# Tuning a helical minibinder against ribosome-binding factor A

The binder covers a patch of β-strand on ribosome-binding factor A from Saprospirales, along with adjoining loops and flanking helices. This surface mixes hydrophobic side chains with polar and charged ones, and two helices of the 78-residue binder lie across it.

Target: MESKRQKQVGELIRRNMGIVLQQEGGYIYGTDPLVTVTTVKMSPDMSQAKIYLSVYNIDDKQNVILEIDQQLTRLRQSLAHRVKRHVRRIPEISFYLDDTLDEMYRLNALFNRIGSEEEE

Starting binder: QKQLEHLEKIENRFRKFIKLLKKQIKKLKKLLKKLKKNGGSKEEIKQVKKYIKYLRKFLKHLEEDLEEAEERIKKQQQ

Predicted complex (target, then binder):
């Protein structure tokens, strides 16, 4: 269960990392994919932030995450510049692919078959 | 000028993705209605409700991010 402060800092990071990716992402993973932050999970001691990313408009989503991971220090610095006035410490960050949409598409296909509808 | 073109591409991708999520929410709502009518399991119904809740939250965040992109475009046009 997240504290009120964990949720506040998580939301702050979500918004600001989203802006950082809009500004800098093209230089990291090119201009075709849209990468957005879906959820930020703060550790209880607020020293770590797990940043979940949705990747749109590209098939190889894992490669996009890999490219982002390779720029972790740079991205953390950009985030820090945006949020340093609002937090005591900038947390360590880590990036993860949010595959919820892919799971949902698989579920849609399964339910359509169970519901006796034809493919299409 | 190049920066403006890049910002406009990002805005268009947000709009396209938002539209796709809205369509997916409509599909899930139809699926939910069908499961309830045709005796879908309690677990199936719960899972579809979870996905609808997730998509609504994500859609709200995407709309906020789009507003940020729109504000940056206005700034560049000044």
């Amino acid at each position: 269960m997240e504290s009120k402060r964990q949720k506040q800092v998580g939301e702050l990071i979500r918004r600001n990392m989203g802006i950082v990716l809009q500004q800098e992402g093209g230089y990291i993973y090119g201009t075709d994919p849209l990468v957005t932050v879906t959820t930020v999970k703060m550790s209880p001691d607020m020293s770590q932030a797990k940043i979940y990313l949705s990747v749109y408009n590209i098939d190889d989503k894992q490669n996009v995450i890999l490219e982002i991971d390779q720029q972790l220090t740079r991205l953390r610095q950009s985030l820090a510049h945006r949020v340093k006035r609002h937090v005591r410490r900038i947390p360590e960050i880590s990036f993860y692919l949010d595959d919820t949409l892919d799971e949902m598409y698989r579920l849609n296909a399964l339910f359509n078959r169970i519901g006796s509808e034809e493919e299409e | 000028q190049k920066q403006l073109e890049h910002l406009e591409k990002i805005e268009n991708r947000f709009r396209k993705f938002i539209k796709l999520l809205k369509k997916q929410i409509k599909k899930l709502k139809k699926l939910l209605k069908k499961l309830k009518k045709n005796g879908g399991s309690k677990e199936e119904i719960k899972q579809v409700k979870k996905y609808i809740k997730y998509l609504r939250k994500f859609l709200k965040h995407l709309e906020e991010d789009l507003e940020e992109a729109e504000e940056r475009i206005k700034k560049q046009q000044q």

All structures and binding effects here are computed, and nothing has been measured. Each step mutates the working design, the best binder so far, and is compared with it. Mutated residues belong to the binder, and the partners they touch belong to the target.

## Step 1: F17P/Y51K/R72H

Phe17 rests against target Leu34, Tyr56 and Leu101, Tyr51 against Thr100, Met104 and Leu107, and Arg72 hydrogen-bonds to Gln22. Predicted binding is far weaker, and no reliable complex emerges. Proline probably disrupts the first helix, though losing the aromatic rings could also matter.

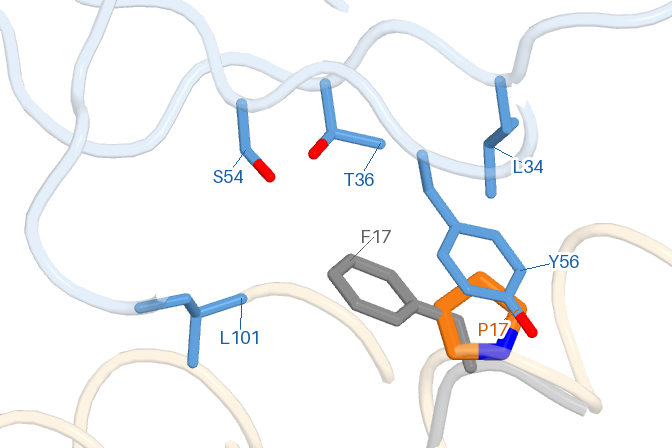
F17P overlaid on the earlier pose near Leu34, Tyr56 and Leu101, with the old side chain gray, the new one orange and target residues blue. These views use one predicted model apiece and draw its polar contacts as dashes; the text counts only contacts that most of the models share.

## Step 2: R13E/R72I

Arg13 salt-bridges to target Asp32, hydrogen-bonds to that loop's backbone and touches Leu34, while Arg72 engages Gln22. Predicted affinity holds steady, so the working design stays. Glu13 keeps Leu34 and hydrogen-bonds to Asn57, and Ile72 meets Gln23. Both arginines appear replaceable.

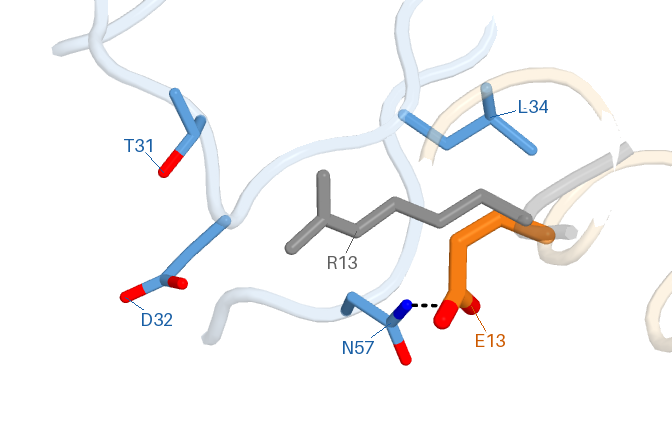
R13E near target Thr31, Asp32, Leu34 and Asn57.

## Step 3: R13H/Q24Y

Arg13 holds the target's Asp32 loop, and Gln24 lies against Tyr105. The pair is computed to be neutral and is not kept. His13 preserves the backbone hydrogen bonds without the salt bridge, and Tyr24 stays on Tyr105, apparently adding little with its ring.

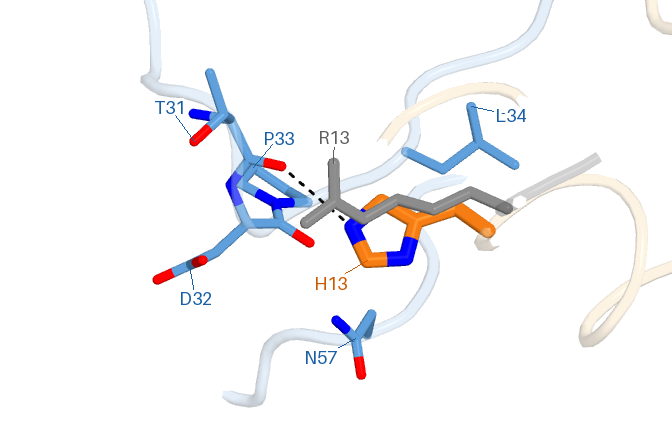
R13H near target Thr31, Asp32 and Leu34.

## Step 4: F17V/L20N/Y54T

Phe17 spans target Leu34, Tyr56 and Leu101, Leu20 grazes Tyr56 and Tyr105, and Tyr54 contacts Asp98 and Thr100. This variant is predicted to bind more weakly. The binder shifts, Val17 misses Leu101, Asn20 finds no stable partner, and Thr54 trades its contacts for Met104. The shorter side chains probably fill the interface less well.

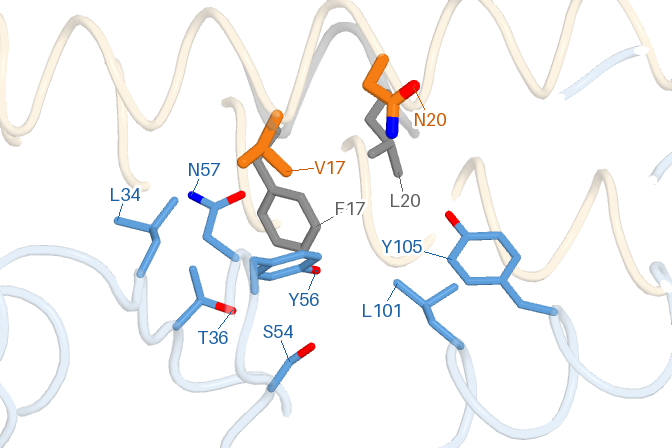
F17V and L20N near target Leu34, Tyr56, Leu101 and Tyr105.

## Step 5: L31M/L55A

Leu31 touches target Phe111, and Leu55 touches Met104. Predicted binding is essentially unchanged, and neither mutation is kept. Met31 reaches Leu107 as well as Phe111, while Ala55 nearly loses Met104, so a gain and a loss may cancel.

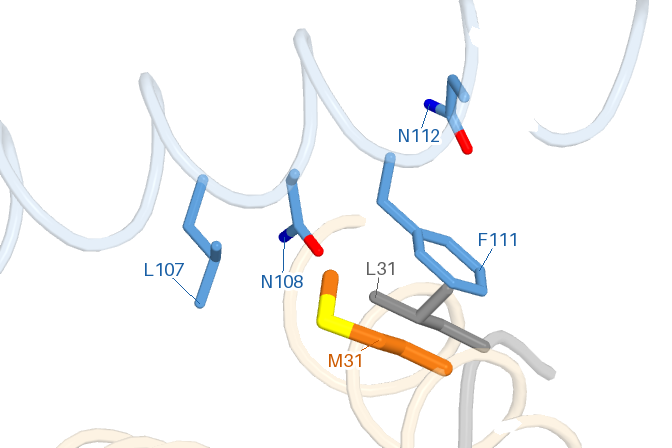
L31M near target Leu107 and Phe111.

## Step 6: F14H/L21V/E64S

Phe14 covers target Gln22, Leu34 and Thr36, Leu21 meets Leu101, and Glu64 salt-bridges to Arg14. The set is computed to be strongly unfavorable. His14 retains only Gln22, and Val21 and Ser64 disengage. Lost hydrophobic contact and lost charge pairing could both contribute.

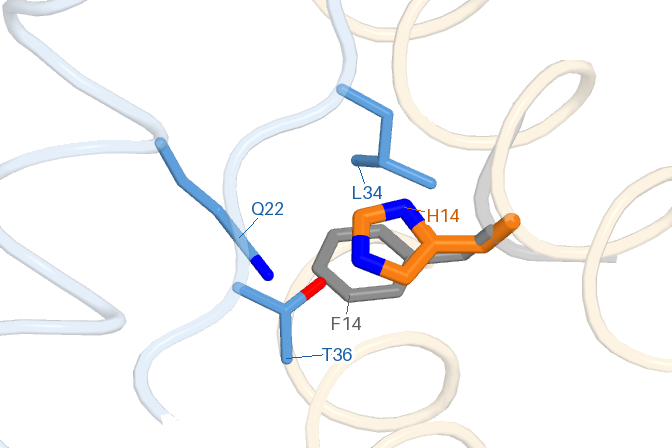
F14H near target Gln22, Leu34 and Thr36.

## Step 7: L28A/V48A/R72N

Leu28 and Val48 only brush the target helix carrying Met104 and Phe111, and Arg72 bonds to Gln22. Predicted affinity falls sharply, with no dependable binding pose. Since position 72 tolerates isoleucine, the alanines are the likelier cause, perhaps by loosening the binder's own core.

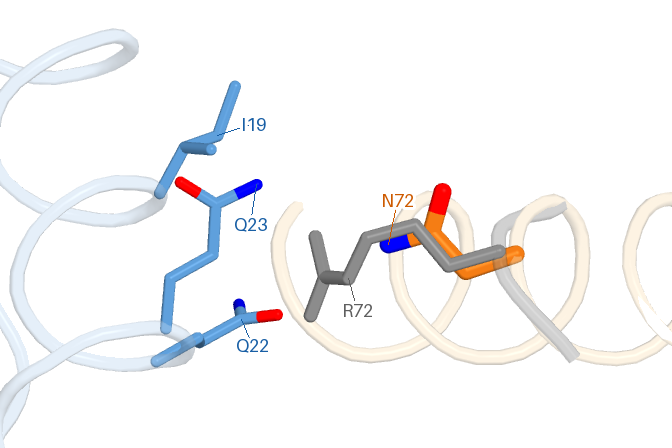
R72N overlaid on the earlier pose near target Ile19, Gln22 and Gln23.

## Step 8: L31M/R72S

Leu31 sits against target Phe111, and Arg72 against Gln22. Predicted binding is stronger, and this becomes the working design. Met31 again adds Leu107, while Ser72 and binder Gln3 hydrogen-bond to Gln23. Flexible methionine seems to suit this hydrophobic patch, now with binder Leu55 intact, but neither mutation is tested alone.

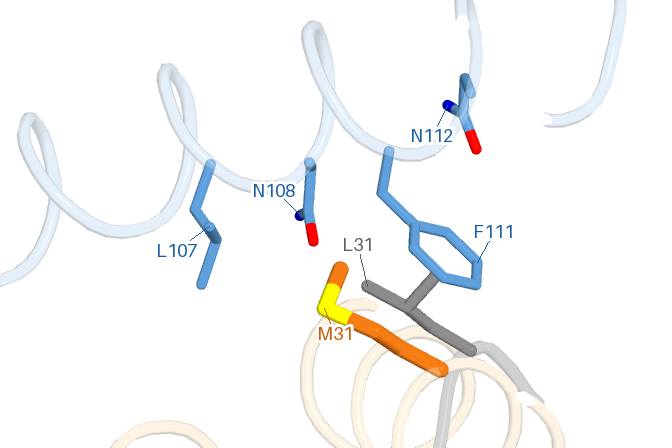
L31M near target Leu107, Asn108 and Phe111.

## Step 9: H61Y/E68D

His61 leans on target Arg14, and Glu68 on Ile19. The changes are expected to hurt. Tyr61 adds Thr38 and Asp68 salt-bridges to Arg15, but binder Phe14 loses Thr36 and Phe17 loses Leu34. Those central losses may outweigh the gains.

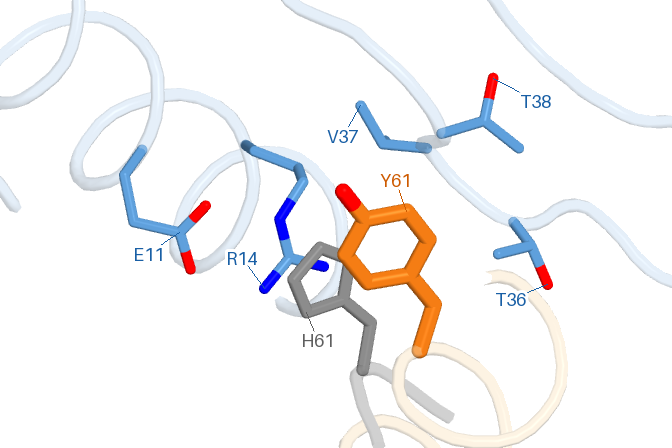
H61Y near target Arg14 and Thr38.

## Step 10: Y51Q/Y54A/L62M

Tyr51 and Tyr54 cover target Thr100 and Met104 and hydrogen-bond to Glu103 and Asp98, respectively. Leu62 touches Thr36. The variant is predicted to bind much more weakly. Met62 keeps Thr36, but both hydrogen bonds vanish and Ala54 hardly reaches the target. Tyrosine's combination of ring and hydroxyl probably suits this partly acidic surface.

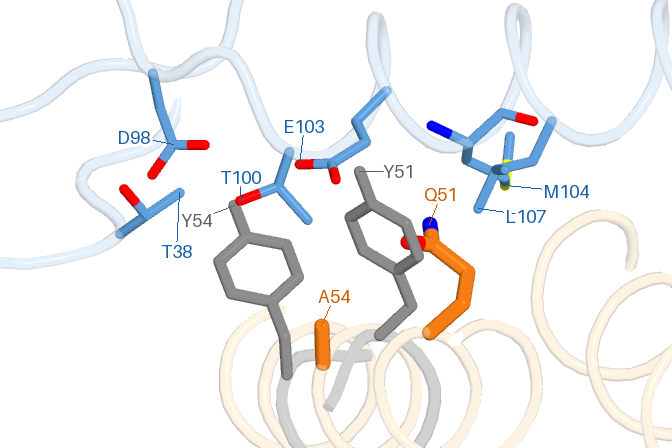
Y51Q and Y54A near target Asp98, Thr100, Glu103 and Met104.

## Step 11: Q3W/K34I

Gln3 hydrogen-bonds to target Gln23, and Lys34 lies along Phe111. Predicted affinity drops steeply. Trp3 moves to Tyr27, and Ile34 merely grazes Glu118. Both original contacts go, though these peripheral changes do not fully explain so large an effect.

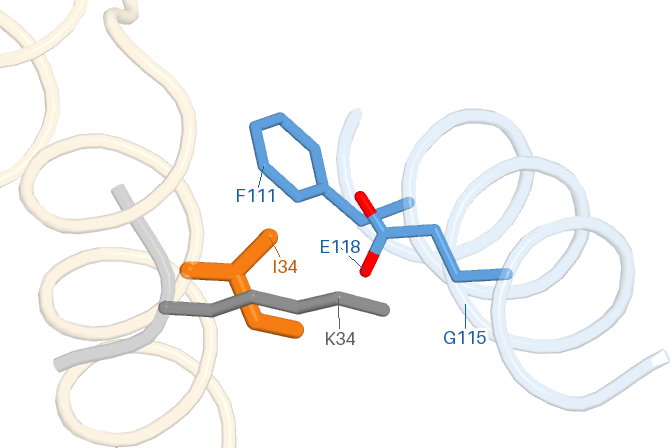
K34I near target Phe111 and Glu118.

## Step 12: F17Y/Q24I/H61D

Phe17 contacts target Leu34, Tyr56 and Leu101, Gln24 contacts Tyr105 and Asn108, and His61 contacts Arg14. The computed effect is negligible, so the working design stands. Tyr17 exchanges Leu34 for a hydrogen bond to Ser54, Ile24 mostly disengages, and Asp61 pairs with Arg14 but nears the like-charged Glu11. Keeping a ring at 17 may explain the tolerance.

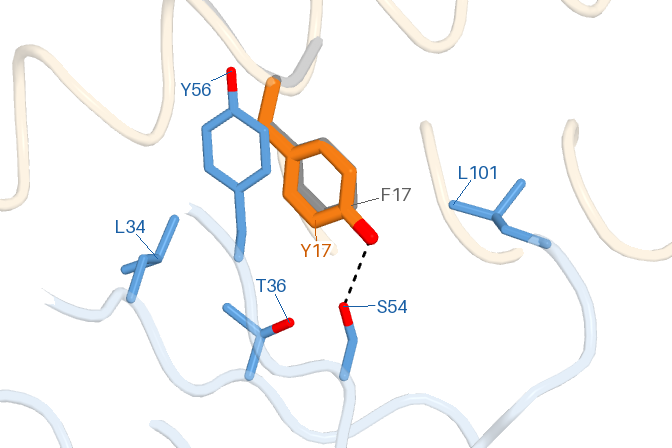
F17Y near target Leu34, Ser54, Tyr56 and Leu101.

## Step 13: F14N/E68A

Phe14 lies over target Gln22, Leu34 and Thr36, and Glu68 touches Ile19. This pair is expected to hurt badly. Ala68 still meets Ile19, whereas Asn14 only skims Gln22 and Leu34. That points toward the missing ring, which a small amide cannot replace.

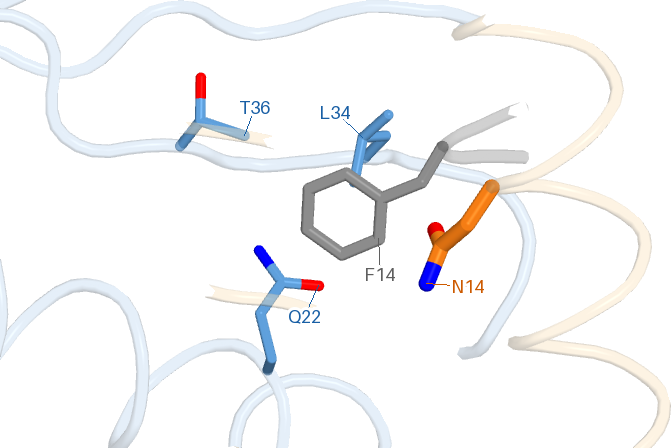
F14N near target Gln22, Leu34 and Thr36.

## Step 14: F58R/E64K/A69W

Phe58 rests on target Thr38 and Ser54, Glu64 pairs with Arg14, and Ala69 makes a backbone hydrogen bond with Gln22. Much weaker binding is predicted. Arg58 hydrogen-bonds to Thr36 and Ser54, Lys64 pairs with Glu11 but approaches Arg15, and Trp69 presses against Gln22 and Gln23. Burying a charge, repulsion and crowding are all plausible costs.

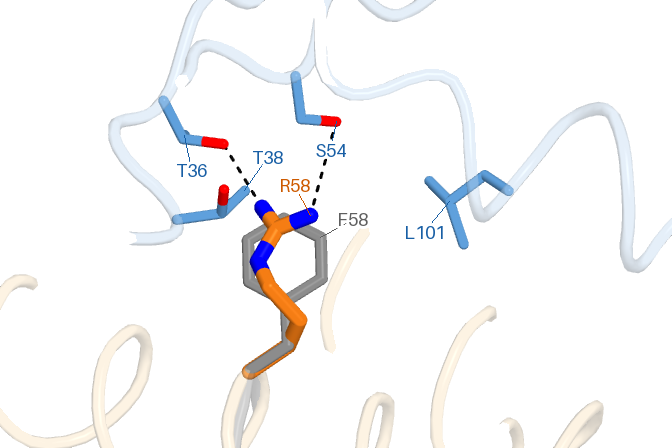
F58R near target Thr36, Thr38 and Ser54.

## Step 15: I10M/R13F/L62Q

Ile10 touches target Gln22, Arg13 engages the Asp32 loop, Leu34 and Asn57, and Leu62 touches Thr36. The combination is computed to be highly unfavorable. Met10 and Gln62 keep their partners. Phe13 settles on Leu34 and Tyr56, while binder Phe14 and Phe17 both lose Leu34. The new ring may displace its neighbors, and polar Gln62 may fit poorly.

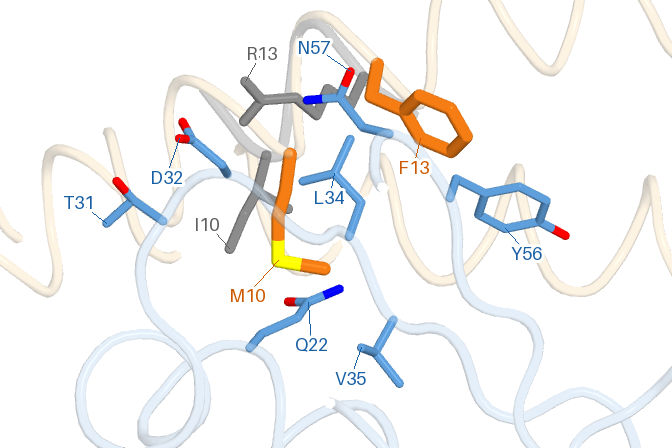
R13F and I10M near target Gln22, Leu34 and Tyr56.

## Step 16: L21A/L62E

Leu21 meets target Leu101, and Leu62 meets Thr36. Predicted affinity plunges, and the binder has no credible placement. Shrinking one leucine and charging the other probably undermines hydrophobic packing, at the interface or within the binder.

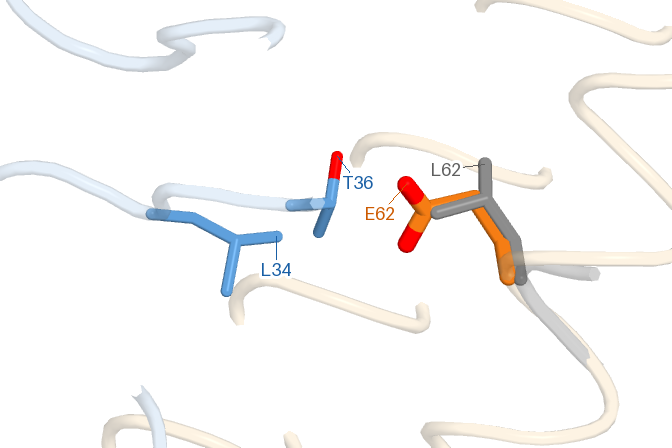
L62E overlaid on the earlier pose near target Leu34 and Thr36.

## Step 17: Y54Q/E68T

Tyr54 hydrogen-bonds to target Asp98 and covers Thr100 and Met104, while Glu68 touches Ile19. Predicted binding is weaker. Gln54 makes only slight contact with Thr100, binder Tyr51 loses that residue, and Thr68 moves to Gln22. Like threonine and alanine, glutamine at 54 misses Asp98, a likely part of the cost.

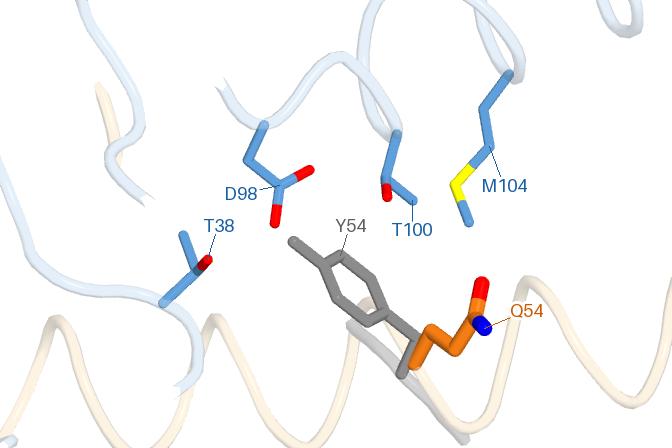
Y54Q near target Asp98, Thr100 and Met104.

## Step 18: I10Q/R13L/K16S

Ile10 touches target Gln22, Arg13 engages the Asp32 loop, Leu34 and Asn57, and Lys16 brushes Tyr56. This variant is predicted to bind more tightly and becomes the working design. Gln10 hydrogen-bonds to the Gln22 backbone, Leu13 nestles against Leu34 and Asn57, and Ser16 hydrogen-bonds to Tyr56. Binder Lys9 takes over the Asp32 salt bridge. The gain plausibly comes from adding polar contacts while preserving packing, but no mutation can be singled out.

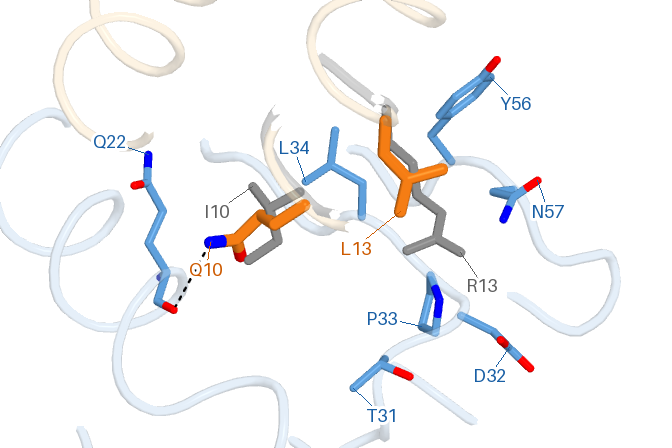
R13L and I10Q near target Gln22, Asp32, Leu34 and Asn57.

## Step 19: F14Y/L21K/Y51V

Phe14 covers target Gln22, Leu34 and Thr36, Leu21 meets Leu101, and Tyr51 spans Thr100, Glu103, Met104 and Leu107. Predicted affinity falls. Tyr14 hydrogen-bonds to Gln22 but loses Thr36, Lys21 has no lasting partner, and Val51 keeps only Leu107. Binder Phe17 also loses Leu101, so reduced hydrophobic coverage is the likely cause.

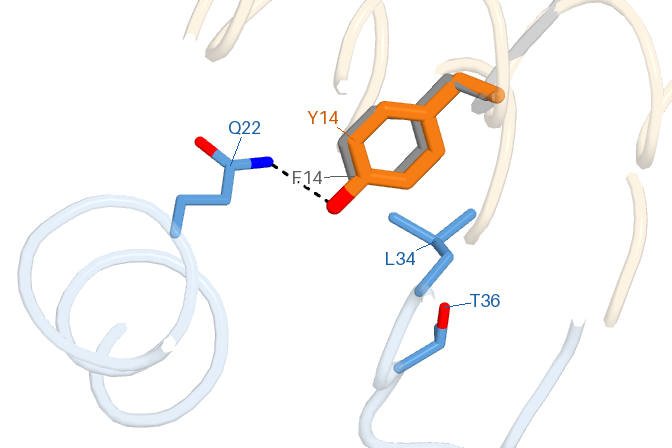
F14Y near target Gln22, Leu34 and Thr36.

## The resulting design

The best design comes from step 18 and carries I10Q/R13L/K16S/L31M/R72S. Its interface is confidently modelled, and it is predicted to bind much more tightly than the starting binder.

Final binder: QKQLEHLEKQENLFRSFIKLLKKQIKKLKKMLKKLKKNGGSKEEIKQVKKYIKYLRKFLKHLEEDLEEAEESIKKQQQ

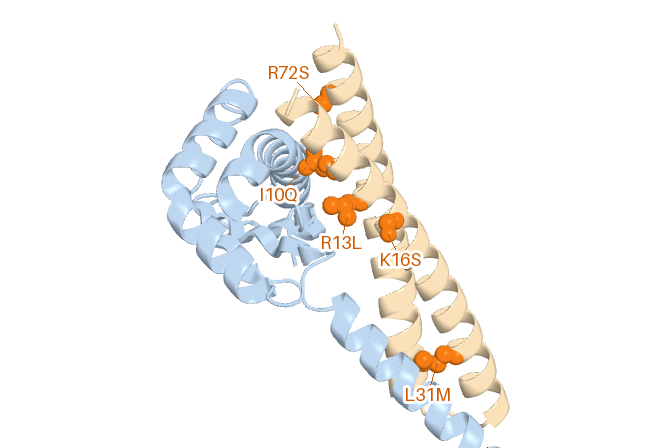
The whole final complex, with the target pale blue, the binder pale orange and side chains that differ from the start as orange spheres.

## What this target wants

Because mutations always come in groups, these preferences are inferences. The predictions favor a hydrophobic center: binder Phe14 over target Leu34 and Thr36, an aromatic ring at 17 reaching Tyr56 and Leu101, and leucines at 21 and 62. Binder Phe58 covers the neighboring Thr38 and Ser54.

Along the target helix bearing Met104, they favor binder Tyr51 and Tyr54, which combine packing with hydrogen bonds to Glu103 and Asp98, and Met31 against Leu107 and Phe111. Around the edge, the favored design uses Gln10 and Ser16 for hydrogen bonds, Leu13 against target Leu34, Lys9 opposite Asp32, and Glu64 opposite Arg14 and Arg15. Binder positions 13, 24 and 72 allow some variety.

The predictions argue against proline within a helix, small or charged replacements in the hydrophobic center, trimming binder Leu28 and Val48, and added bulk that costs the central rings their contact with target Leu34.